The target is the small subunit of a bacterial nitrite reductase (NADH): MTAVLEPTWVNVCALRMLPPEHGVAVLLPSGEQIAVFRTQDDELFALDNLDPVSGAAVLSRGIVGDRAGRPVVSSPMHKQAFDLRTGRCLDDPTIFVRAHPVRLVAETVQVGRP

The starting design is a 71-residue minibinder: PDETIELRFPGGLRIRLTVEREGDEPLVAAIARRVLPGDDEDDESNDFTFIFPLANAPRALAMIVEELERQ

Predicted starting complex, target first:
């Protein structure tokens, strides 16, 4: 069984390197920075680390939380909240960061690349 | 084997590097913290964690230091 399009899965960290309610910045060889988050409920999410509002690569430092059942991360610079599933800014729907597929395999966190 | 190194820079910047070899490619966890006079050295609330392949460490470290010096 094979999907028509499959992401290329890249190992990014061991799960133990990512505490609940926290994010880490993964620096890829390409120069991309991906913020990987773990919620209190052990859900994993990955967004580009660049905060488009501030222009700083700081989203992994954001505060992980919840708004009405929606997992979000709030940027440390201006407190904008981004939906962890979609990357959309809750306060301004024209603003977003790219969301990446993420999964856990044998205690290793992997991010999907196109 | 795994190893841990702490680098110290002017202005109280500390970067602790730990190598993780459990996967197919060794990874580095770089935990960066700035500790100023009067700070609680046990307060980890401002830690930055960066993760990158060991093979990319020279470039990744240079990027991390340069970015943190802008702050």
């Amino acid at each position: 069984m094979t999907a028509v399009l499959e992401p290329t899965w890249v190992n990014v960290c061991a799960l133990r390197m990512l505490p609940p309610e926290h994010g880490v910045a993964v620096l890829l060889p390409s120069g991309e920075q991906i913020a990987v988050f773990r919620t209190q409920d052990d859900e994993l999410f990955a967004l580009d680390n660049l905060d488009p509002v501030s222009g700083a690569a700081v989203l992994s430092r954001g505060i992980v939380g919840d708004r009405a059942g929606r997992p979000v991360v709030s940027s440390p610079m201006h407190k904008q909240a981004f939906d962890l599933r979609t990357g959309r800014c809750l306060d301004d729907p024209t603003i977003f960061v790219r969301a990446h597929p993420v999964r856990l395999v044998a205690e290793t966190v992997q991010v999907g690349r196109p | 084997p795994d190893e841990t190194i702490e680098l110290r820079f002017p202005g109280g910047l500390r970067i602790r590097l730990t190598v993780e070899r459990e996967g197919d490619e060794p990874l580095v966890a770089a935990i960066a913290r700035r500790v100023l006079p009067g700070d609680d050295e046990d307060d980890e609330s401002n830690d930055f964690t960066f993760i990158f392949p060991l093979a990319n460490a020279p470039r990744a470290l240079a990027m991390i230091v340069e970015e943190l010096e802008r702050q």

Every structure and binding outcome here is a computer prediction, not a measurement.

The site centres on a target strand, V24 to L28, flanked by R16, M17 and R61. The binder's fourth strand pairs with it through backbone hydrogen bonds from binder T49 and I51 to target A25 and L27.

## Trial 1

Q: What do F48E and P58E do to binding?

A: They leave predicted binding about unchanged. Binder E48 lies against target R61, as F48 does, and adds a salt bridge without evident benefit. Position 58, in the binder's helix, makes no lasting contact either way. The start remains the running best.

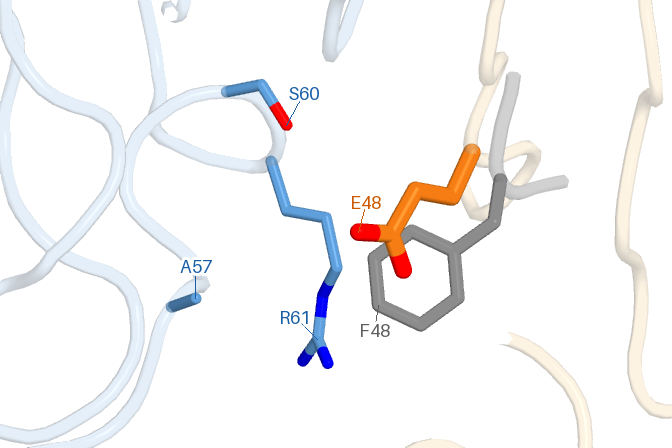
F48E with target A57, S60 and R61, showing the old side chain in gray, the new in orange and the target in blue. These views use one predicted model apiece and draw its polar contacts as dashes; the text counts only contacts that most of the models share.

## Trial 2

Q: Is binding better after L27W, in the binder's third strand?

A: Not better; it is predicted to be about the same. Leucine only grazes target V12 and C13, while tryptophan rests on C13, A14 and M17. The contacts don't explain why this brings no gain, and the replacement is dropped.

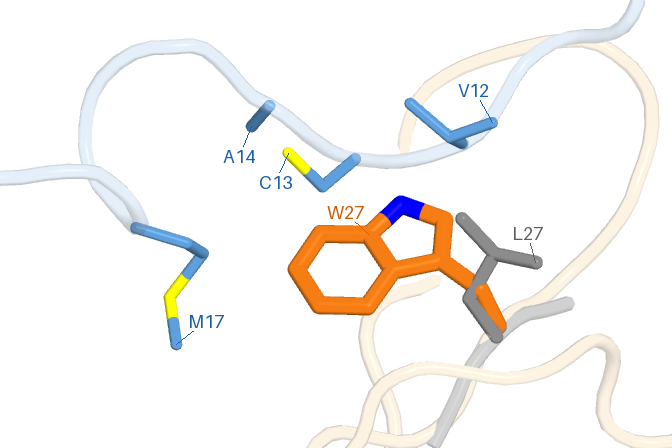
L27W with target V12, C13, A14 and M17.

## Trial 3

Q: Suppose we swap in F50D and E67I. Is that an upgrade?

A: No, a predicted downgrade, and neither stays. Binder F50 covers target A25 and L27, while helix residue E67 just brushes target A57. The variant cannot be placed reliably, but a charge on that nonpolar patch is a plausible cause.

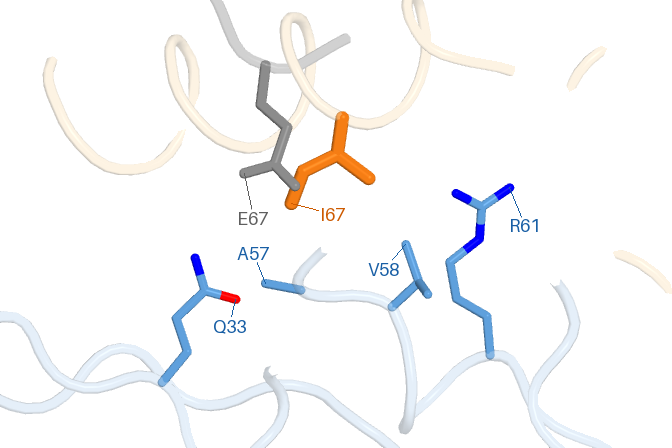
E67I with target Q33, A57, V58 and R61.

## Trial 4

Q: Does F52W raise binding?

A: It doesn't; it lowers predicted binding. Binder F52, on the pairing strand, leans on target L27. The larger ring may fit poorly, though the modelled complex is too uncertain to show it. F52 stays.

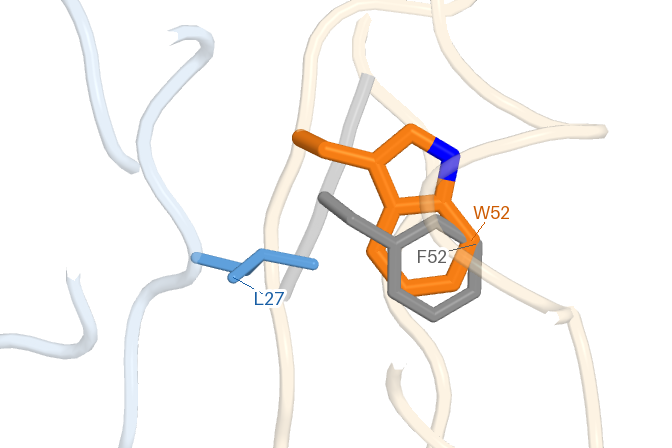
F52W beside target L27.

## Trial 5

Q: How do the binder replacements L27F and I51F affect binding?

A: They impair predicted binding, leave no dependable structure, and are dropped. Binder L27 hardly reaches the target, whereas I51 nestles among target V12, C13, V24 and V26. Since position 27 tolerates tryptophan, crowding at 51 is the likelier problem.

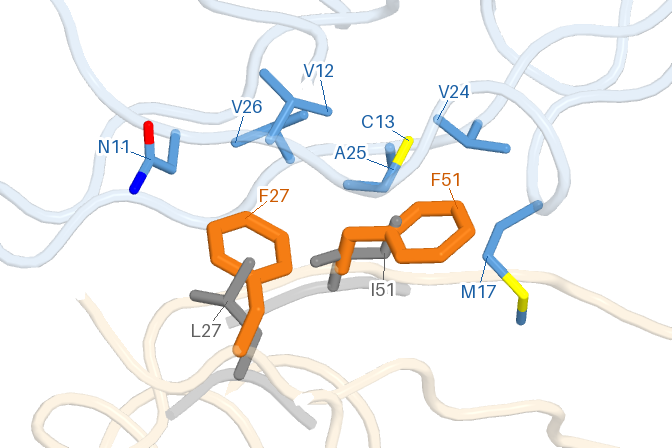
I51F and L27F with target V12, C13, M17, V24 and V26.

## Trial 6

Q: Is binding better after N56H and I64S?

A: No, it is predicted to be worse, with the binder's position unresolved. Binder loop residue N56 skims target L28 and P29, and helix residue I64 presses on target L27. Small, polar serine may strip away that hydrophobic cover, but either replacement could be responsible. Neither is kept.

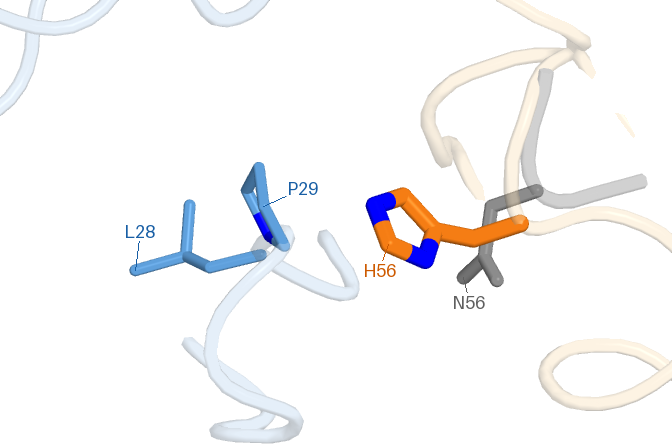
N56H with target L28 and P29.

## Trial 7

Q: Would swapping in D24H and F48R be an upgrade?

A: No, more of a wash in the prediction. In a binder loop, H24 loses aspartate's faint touch on target N11. Binder R48 still lies against target R61 and adds a hydrogen bond to the A57 backbone, perhaps offset by repulsion between the arginines. The running best stands.

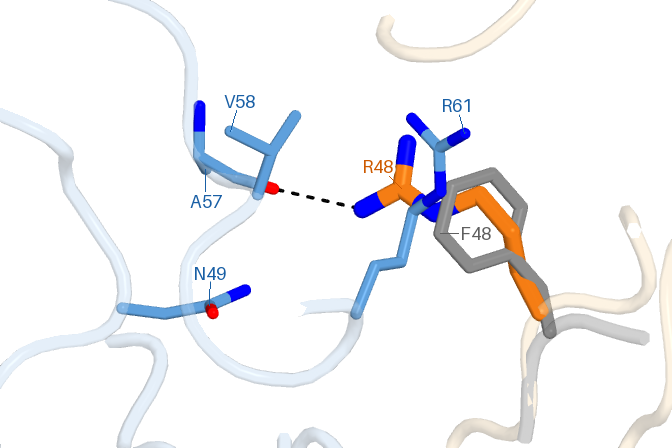
F48R with target N49, A57, V58 and R61.

## Trial 8

Q: Does I51Q raise binding?

A: It doesn't; computed binding falls, so I51 stays. No trustworthy complex emerges, but glutamine's polar amide probably suits the greasy pocket around target V12, V24 and V26 less well than isoleucine.

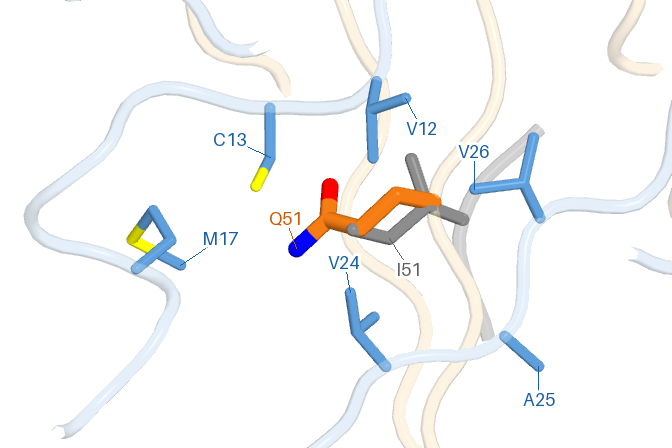
I51Q with target V12, C13, V24 and V26.

## Trial 9

Q: What do I51V and M63Q do to binding?

A: They greatly enhance predicted binding, giving a new running best. Binder V51 keeps the backbone bonds to target A25 and L27, without isoleucine's side-chain packing. On the helix, where M63 has no stable contact, Q63 hydrogen bonds to the backbone of target G31.

Binder E67 also gains a hydrogen bond to target Q33, and binder N56 settles on target P29, while binder E20, F52 and P53 lose packing. The helix's new polar anchors may explain the gain, but neither replacement can take sole credit.

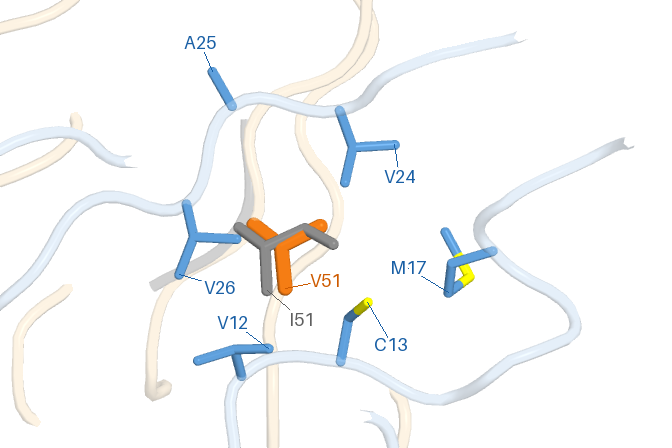
I51V with target V12, C13, V24, A25 and V26.

## Trial 10

Q: Is binding better after E20F and A60Y?

A: No, it is predicted to be far worse, with no reliable placement. E20, on the binder's second strand, forms a salt bridge with target R16 that phenylalanine cannot make. Binder helix residue A60 sits just within reach of target L27, where tyrosine might crowd the interface. Both are discarded.

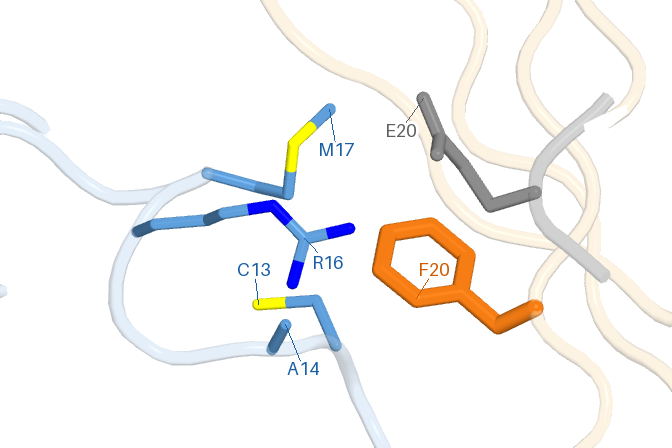
E20F with target C13, A14, R16 and M17.

## Trial 11

Q: Suppose we swap in Q63R. Is that an upgrade?

A: No, a predicted downgrade, so Q63 stays. Arginine keeps the hydrogen bond to the backbone of target G31, but elsewhere binder E22 loses its salt bridge to target R16. The local contacts don't explain the decline.

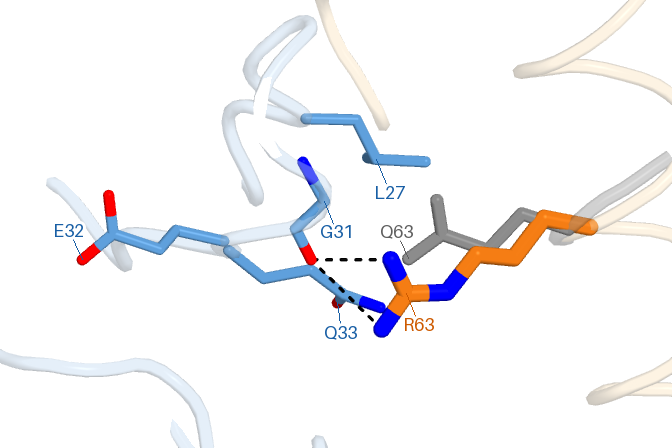
Q63R with target L27, G31, E32 and Q33.

## Trial 12

Q: Do T49A and F50I raise binding?

A: They don't; they lower predicted binding sharply and are dropped. Binder A49 preserves threonine's contacts with target V24 and A25, but I50 reaches only A25, losing target L27. The binder shifts, gaining some contacts while giving up its E22 salt bridge and Q63 hydrogen bond. Together with trial 3, this suggests that the F50 ring helps seat the binder.

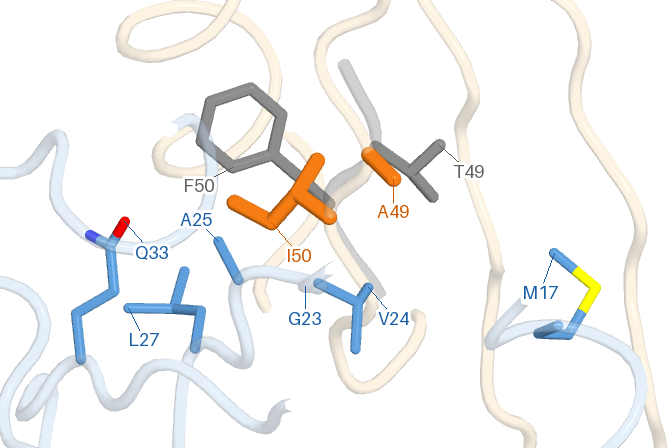
T49A and F50I with target V24, A25 and L27.

## Trial 13

Q: What do the binder replacements L27F and F48Q do to binding?

A: They enhance predicted binding, and both join the running best. Where leucine makes only glancing contact, F27 spreads over target N11, V12, C13 and M17, a largely nonpolar surface suited to a ring. Binder Q48 stays against target R61, which gains a hydrogen bond from binder N46. This outcome also strengthens the suspicion of I51F in trial 5.

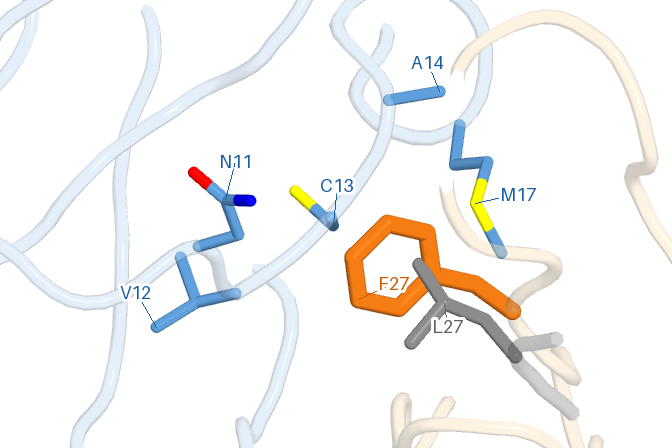
L27F with target N11, V12, C13, A14 and M17.

## Trial 14

Q: Is binding better after E20Y and N56W?

A: Not better; the prediction hardly moves, and neither is kept. Binder Y20 still lies on target R16 and M17 but loses the salt bridge to R16, which binder D2 takes up. Binder W56 turns a light touch on target L28 and P29 into packing, while binder Q63 loses its own packing. Gains and losses may cancel.

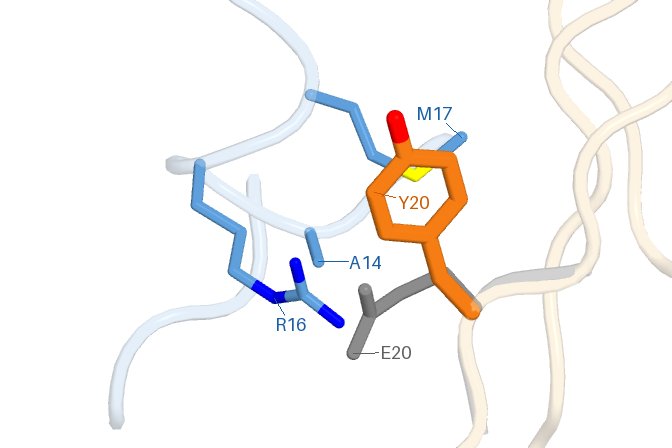
E20Y with target A14, R16 and M17.

## Trial 15

Q: Would swapping in F27A be an upgrade?

A: No, a large predicted downgrade. The ring's hold on target N11, V12, C13 and M17 shrinks to a slight touch on V12. This replacement comes alone, so it is good evidence that binder F27 matters in this design. F27 stays.

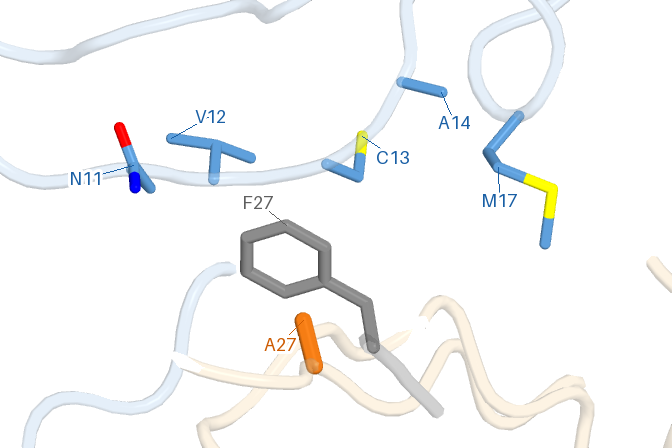
F27A with target N11, V12, C13, A14 and M17.

## Trial 16

Q: Does E67Q raise binding?

A: It does, in the prediction, and it is carried forward. Binder Q67 keeps glutamate's hydrogen bond to target Q33, and a neutral amide may be easier to bury than a charge. Binder N46 and Q48 also gain backbone-mediated hydrogen bonds with target R61 and A57, respectively.

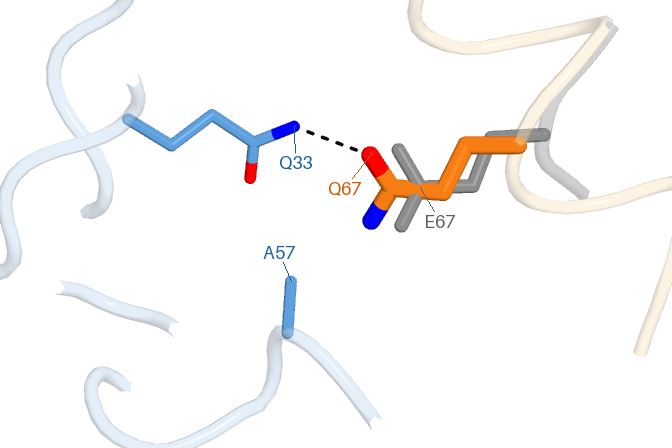
E67Q with target Q33 and A57.

## What this target wants

The best design overall carries L27F, F48Q, I51V, M63Q and E67Q, and is predicted to bind far better than the start: PDETIELRFPGGLRIRLTVEREGDEPFVAAIARRVLPGDDEDDESNDQTFVFPLANAPRALAQIVEQLERQ

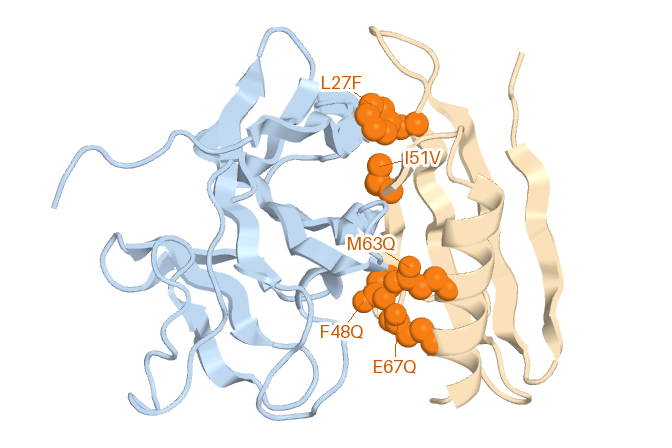
The final complex, with the target pale blue, the binder pale orange and side chains that differ from the start as orange spheres.

The predictions favor a binder strand paired with target A25 and L27, carrying phenylalanine at 50 and a compact nonpolar residue at 51. Beside it, binder F27 covers the patch around target C13 and M17. On the binder's helix, they favor hydrophobic I64 against target L27, and glutamines at 63 and 67 that hydrogen bond to target G31 and Q33. Acidic binder residues, here E20 and E22, meet target R16, while position 48 accepts varied side chains beside target R61.

They disfavor alanine at binder position 27, glutamine at 51, tryptophan at 52 and arginine at 63. Paired replacements also argue, less firmly, against losing F50 or I64, or adding bulk at 51 or 60.